Biochemist: The target is a PqqD family protein from an unclassified Microbacterium, possibly just one domain of it, and the binder is a nanobody.

Target: MTAGFRVTDRVGVIDEGEVLYAATLPRGPIVVLEGTAALVWREACSGPADTLVERITPLVDAGSIDIAGSVTTFMEDLVARGLLERT

Starting nanobody: QVQLQESGGGLVQAGGSLRLSCAASGGLFSKFPRAWFRQAPGKAREFAAGISAGVGSTDYEDSVKGRFTISRDNAKNTMYLQMNSLKPEDTAVYYCAAAFLLYQGWSTNSVEYDYWGKGTQVTVSS

Structure prediction before any mutation:
């Protein structure tokens, strides 16, 4: 069984394409995710966690930069902030 | 892979202006957070200006606010720094930088950036 990510129940999301807004309701601060941050959020929420980096790689041309490390750290931060949760 | 190349540096008298360009090749430069850093002789590399990937929100180091303007042309994969009212203390090597993935906008911390140009020298004489 493959773990994934989903939006935490109390989090509101407005997705406007190149920009995604998320906030813990009703009064949490608004987080603004832009560019690659928005892309990674969407891919994380729409497929298994263990293929996330594989699915991101063709969508960007990052070269041999440690994309897996950056994605992992970014996802850990979103979970720590209570915006996404692991399933 | 994103590769960055700065141009537009040079020697200018105090009060003058320069426009730096950062041309990017490879990758999706428009989706990456971007910034200009500068390094004066004998000092650490310091944030000068940043611009977010999506809406293009900007911020500036306090000593350049009102004089420097960061901008972008995503269709040309280019970022700019317009520098007006230049002072001798603006003398530095200026670097463009981009990050694959930032939590928000841009960062003032140089370690957050993955891609760097080679730098362009700006020298402001009194």
């Amino acid at each position: 069984m493959t773990a994934g990510f989903r939006v935490t129940d109390r989090v509101g999301v407005i997705d406007e394409g190149e920009v995604l807004y998320a906030a813990t309701l009703p009064r949490g601060p608004i987080v603004v995710l832009e560019g690659t941050a928005a892309l990674v959020w969407r891919e994380a929420c729409s497929g298994p966690a263990d293929t996330l980096v594989e699915r991101i790689t063709p969508l960007v041309d990052a070269g041999s930069i440690d994309i897996a490390g950056s994605v992992t750290t970014f996802m850990e931060d979103l979970v720590a902030r209570g915006l996404l949760e692991r399933t | 892979q994103v590769q960055l190349q700065e141009s537009g540096g040079g020697l200018v008298q105090a009060g003058g202006s320069l426009r730096l360009s950062c041309a990017a090749s490879g990758g999706l430069f428009s989706k990456f957070p971007r910034a200009w850093f500068r390094q004066a002789p004998g000092k650490a590399r310091e944030f000068a200006a940043g611009i977010s990937a999506g809406v293009g929100s900007t911020d500036y180091e306090d000593s350049v606010k009102g004089r420097f303007t960061i901008s972008r042309d995503n269709a040309k994969n280019t970022m700019y720094l317009q520098m007006n009212s230049l002072k001798p203390e603006d003398t530095a090597v200026y670097y463009c930088a981009a990050a694959f993935l930032l939590y928000q906008g841009w960062s003032t911390n140089s370690v957050e950036y993955d891609y760097w140009g080679k730098g362009t020298q700006v020298t402001v004489s009194s």

Numbering is sequential along each chain, not by an antibody scheme. Where is the site?

Structural biologist: On the target, it spans a strand edge at E34, a largely nonpolar helical surface including T36, V40 and F74, and the loop from V60 to I65. The structures and binding changes are all a model's predictions, not observations.

Biochemist: I claim the nanobody with K31->Q + Y115->M binds about as well as the start. True or false?

Structural biologist: True, as predicted. In CDR1, Q31 keeps the backbone hydrogen bond to target T36 but loses the salt bridge to E18. In CDR3, M115 still lies against target I65, without tyrosine's hydrogen bond to the A62 backbone. Those polar contacts seem dispensable here. The start remains the running best.

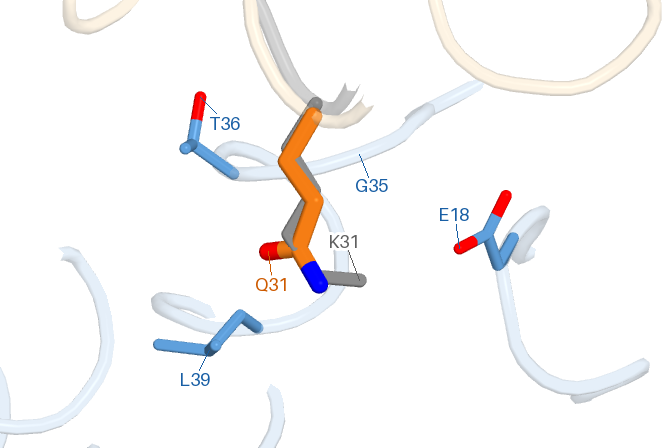
K31->Q near target E18, G35 and T36, with the old side chain gray, the new one orange and target residues blue. Dashes in these pictures mark polar contacts in a single prediction; the text follows the consensus of the predictions, so the two can differ.

Biochemist: Would G54->I + G56->D strengthen the grip?

Structural biologist: No, predicted binding stays roughly level. In CDR2, I54 adds packing against target E18, V19 and E34, while D56 makes no lasting contact. An aspartate near that acidic patch might offset the gain. Neither is kept.

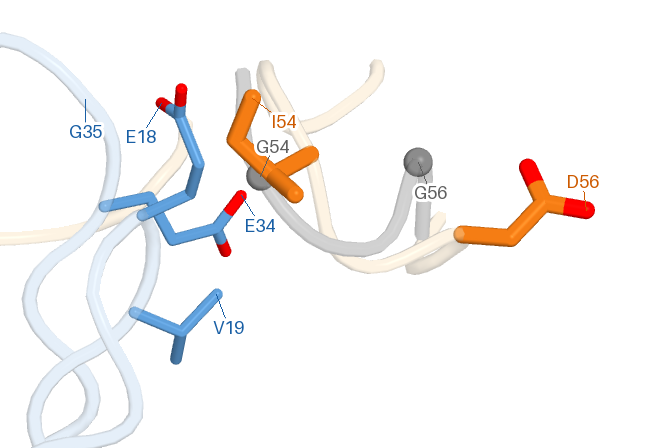
G54->I + G56->D beside target E18, V19 and E34.

Biochemist: Suppose we swap in K31->R + G54->Q. Is that an upgrade?

Structural biologist: Yes, a predicted upgrade. R31 retains the salt bridge to target E18, and its long side chain also hydrogen-bonds to the L59 backbone. Q54 fills space against target E18, V19 and E34 with a polar side chain, plausibly suiting that partly charged surface. Either could be responsible, and both enter the running best.

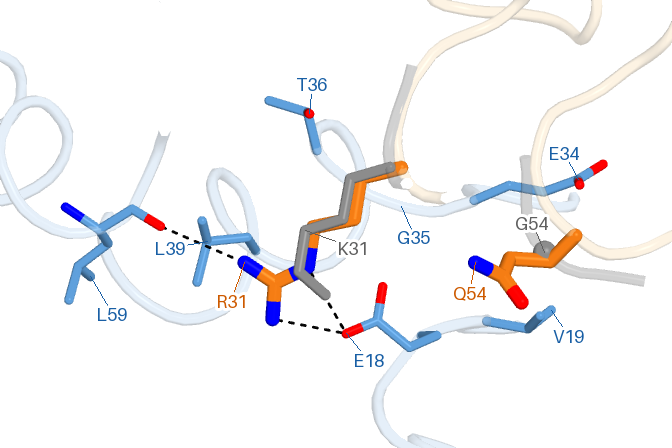
K31->R + G54->Q with target E18, V19, E34, T36 and L59.

Biochemist: Does Y103->S + N109->D make it stickier?

Structural biologist: Yes, stickier in the model. In CDR3, Y103 lies across target V31, L33, F74, L78 and R81. Serine gives up most of that, keeping F74 and hydrogen-bonding to D77. A small hydroxyl group may fit more comfortably there, though D109, which has no stable target contact, could help indirectly. Both carry forward.

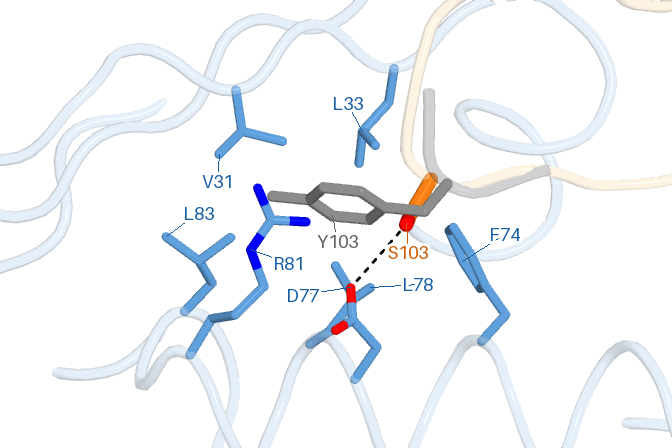
Y103->S near target F74, D77 and R81.

Biochemist: True or false: L101->I + L102->M + S103->K binds about as well as the running best?

Structural biologist: False; it is predicted to bind worse. L101 nestles among target T36, A37, V40, S70, V71 and F74, and isoleucine, branching nearer the backbone, loses V71. M102 stays peripheral. K103 gains a salt bridge to target D77 but leaves F74. Packing may matter more than charge here. All are dropped.

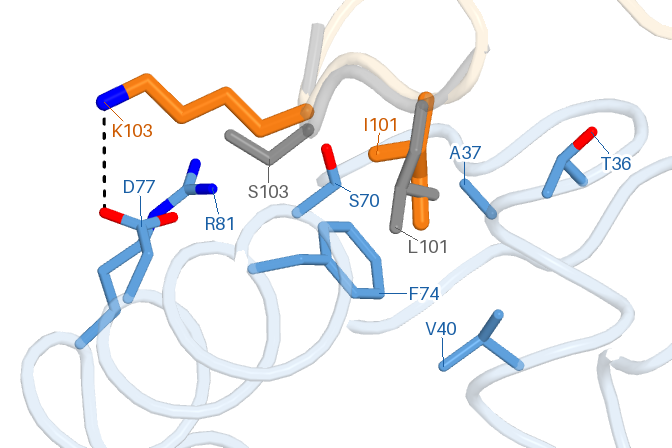
L101->I + S103->K with target V40, F74 and D77.

Biochemist: Would R31->N + G56->R tighten binding?

Structural biologist: No, the predicted grip weakens. N31 keeps the backbone bonds to target T36 but loses the one to L59, presumably being too short. R56 only grazes target E34, forming no salt bridge. The running best stands.

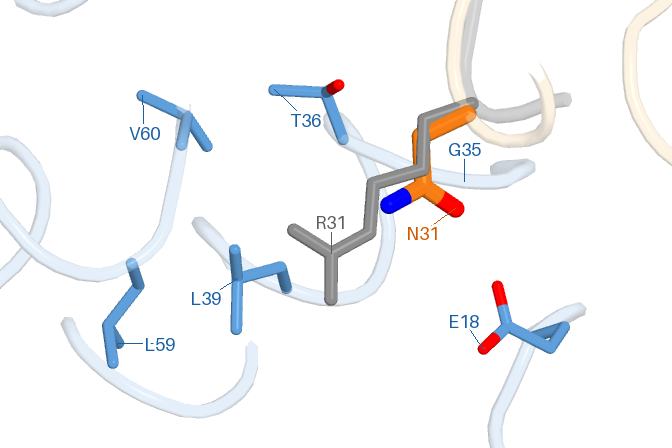
R31->N near target G35, T36 and L59.

Biochemist: Would swapping in S52->R + V55->W be an upgrade?

Structural biologist: No, a large predicted downgrade, so neither stays. In CDR2, R52 replaces serine's hydrogen bond to target E34 with a salt bridge, and W55 trades contact with V19 for packing and a hydrogen bond with Y21. These attractive contacts don't explain the loss, though two bulky residues might strain the loop.

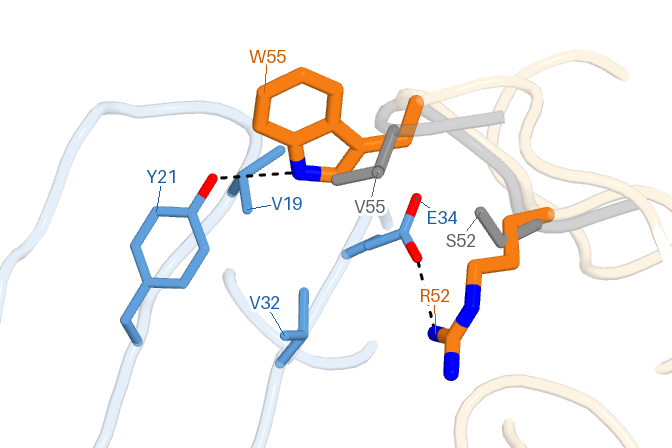
S52->R + V55->W with target V19, Y21 and E34.

Biochemist: Is it stickier with S52->D + Y115->L?

Structural biologist: No, it is predicted to be far less sticky and is discarded. The model cannot place it reliably, so the new contacts are unknown. Aspartate might repel target E34, which serine hydrogen-bonds, while leucine replaces the ring resting on target I65.

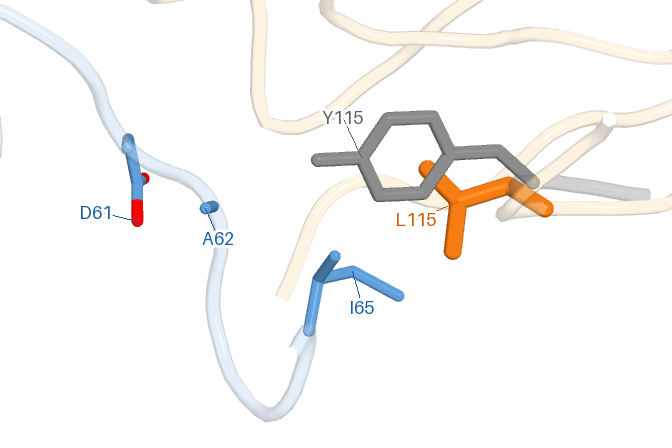
Y115->L near target D61, A62 and I65, with the variant laid onto the earlier design's pose.

Biochemist: I claim S52->R + F100->W leaves binding about equal. True?

Structural biologist: False; predicted binding is far worse. In CDR3, W100 extends phenylalanine's packing to target I56, I65 and V71 and hydrogen-bonds to S70, but binder R31 loses its bond to target L59. R52 again pairs with target E34. Its presence in both steep declines makes it suspect, without clearing tryptophan. Neither is kept.

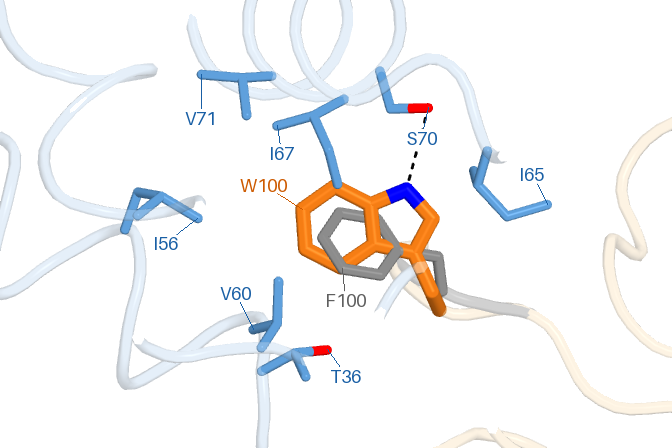
F100->W among target I56, V60, I65, I67, S70 and V71.

Biochemist: Would L28->T + F32->Y + R34->M strengthen the grip?

Structural biologist: Yes, the predicted gain is large, and this becomes the running best. The contacts hardly explain it. In CDR1, positions 28 and 34 make no persistent target contact before or after, and Y32 only brushes target T36 and D61. Binder S103 gains a backbone hydrogen bond to target R81. Perhaps the loops are better supported, but no single mutation can be credited.

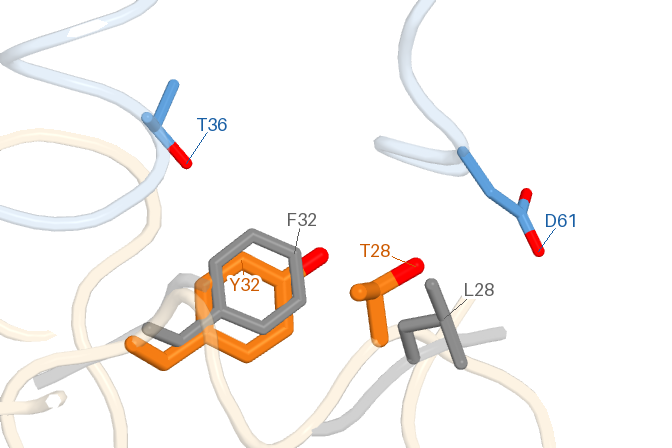
L28->T + F32->Y with target T36 and D61.

Biochemist: Suppose G26->D + L102->Y goes in. An upgrade?

Structural biologist: No, a predicted downgrade, so we leave it. D26 in CDR1 puts negative charge near target D61, probably causing repulsion. Y102, like leucine, only skims target A37 and F74, and binder S103 loses its bond to target R81.

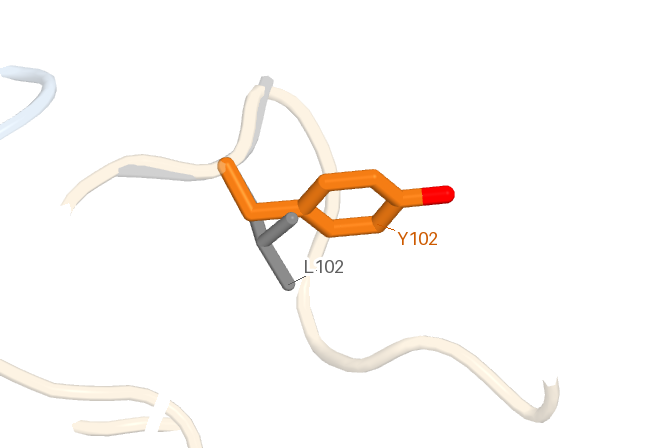
L102->Y, with no target residue close enough to be drawn.

Biochemist: Does S52->P + F100->L make it stickier?

Structural biologist: No, far less sticky by prediction. Proline has no hydroxyl to offer target E34. L100 keeps the backbone bond to target T36 but loses packing on V60, I67 and S70, suggesting it fills that hollow less well than phenylalanine. Both are set aside.

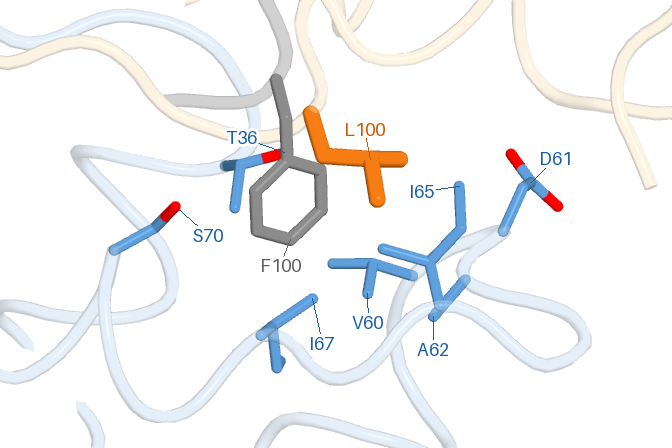
F100->L with target T36, V60, I65, I67 and S70.

Biochemist: True or false: S52->K + L101->M matches the running best?

Structural biologist: False; it is expected to bind far worse and isn't kept. M101 touches the same target residues as leucine, whereas K52 loses the hydrogen bond and scarcely meets target E34. That points toward position 52, although methionine's flexibility could also cost something.

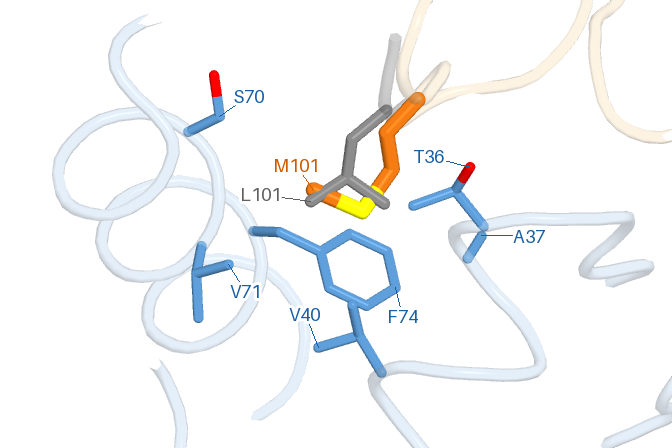
L101->M among target T36, A37, V40, V71 and F74.

Biochemist: Would Y32->A + D114->Y + Y115->H improve the grip?

Structural biologist: No, it weakens sharply in the model. A32 loses touch with the target. Y114 and H115 still meet target I65, but the hydrogen bond from 115 to target A62 disappears, as does binder F100's backbone bond to T36. Removing the ring at 32 may unsettle neighboring CDR3. The running best is unchanged.

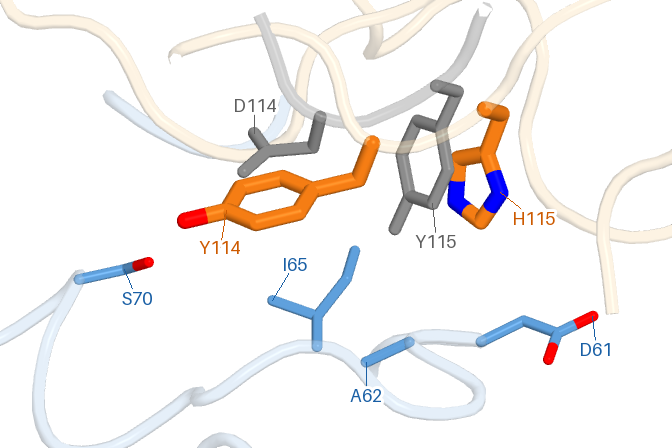
D114->Y + Y115->H near target D61, A62 and I65.

Biochemist: Is Q54->R + G56->P an upgrade?

Structural biologist: No, a computed downgrade, also left behind. R54 forms no salt bridge despite the nearby glutamates and stops packing against target E34. P56 makes no lasting contact, and binder S52 loses its bond to target E34, perhaps because proline reshapes CDR2.

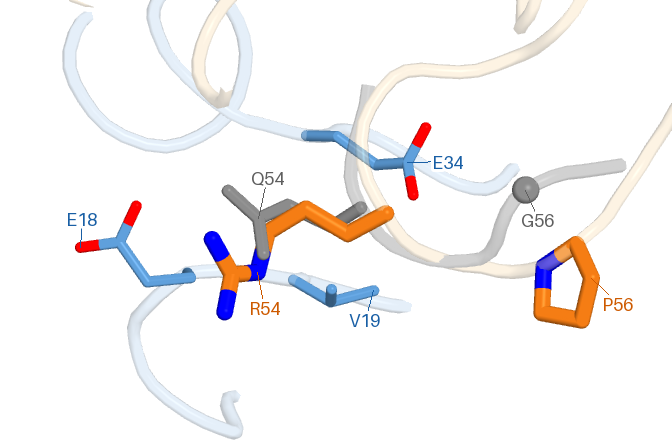
Q54->R + G56->P beside target E18, V19 and E34.

Biochemist: Does V55->I + Y115->A make it stickier?

Structural biologist: No, it is predicted to be less sticky. I55 keeps its contacts with target E34 but loses V19. A115 gives up both the A62 hydrogen bond and the packing on target I65. Since the earlier methionine variant kept that packing and held level, bulk at 115 may matter more than the hydroxyl. Neither is kept.

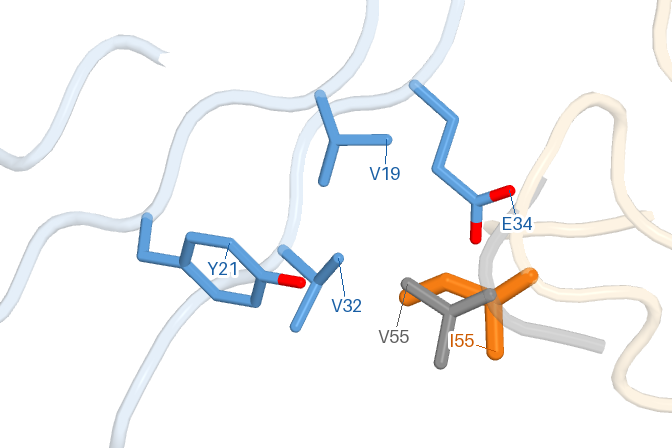
V55->I near target V19, Y21 and E34.

Biochemist: Which design comes out best overall?

Structural biologist: The one carrying L28->T + K31->R + F32->Y + R34->M + G54->Q + Y103->S + N109->D. It has a confidently modelled interface and is predicted to bind far better than the start.

Final nanobody: QVQLQESGGGLVQAGGSLRLSCAASGGTFSRYPMAWFRQAPGKAREFAAGISAQVGSTDYEDSVKGRFTISRDNAKNTMYLQMNSLKPEDTAVYYCAAAFLLSQGWSTDSVEYDYWGKGTQVTVSS

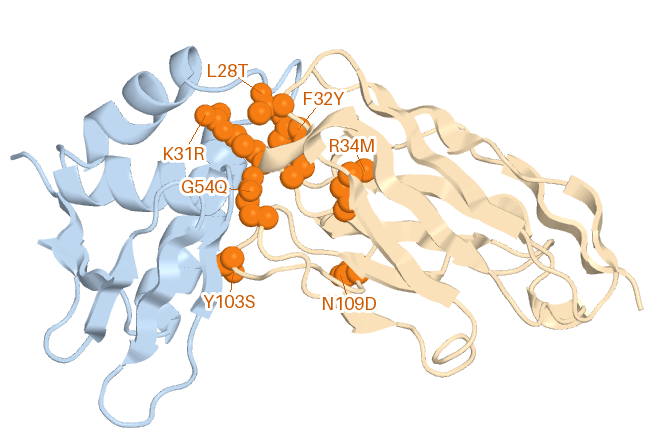
The final complex, with the target pale blue, the binder pale orange and side chains that differ from the start as orange spheres.

Biochemist: So what does this target want from a binder?

Structural biologist: The predictions favor a hydrophobic center, with binder F100 against target V60, I65 and I67, and L101 against V40, V71 and F74. Beside it, they favor a small hydrogen-bonding residue at 103 facing target D77, and a sizeable side chain at 115 covering target I65.

At target E34, they favor serine at binder 52, backbone hydrogen bonds from 53 to 55, and neutral Q54 and V55 packed alongside. In CDR1, they favor R31 reaching the target's L59 backbone, with T28, Y32 and M34 as a group.

Avoid replacing S52, since every variant doing so falls steeply in the model, and be wary of acidic residues near target D61, proline at binder 56, or shrinking 32, 100 or 115. Because the mutations come in combinations, each of these preferences remains an inference.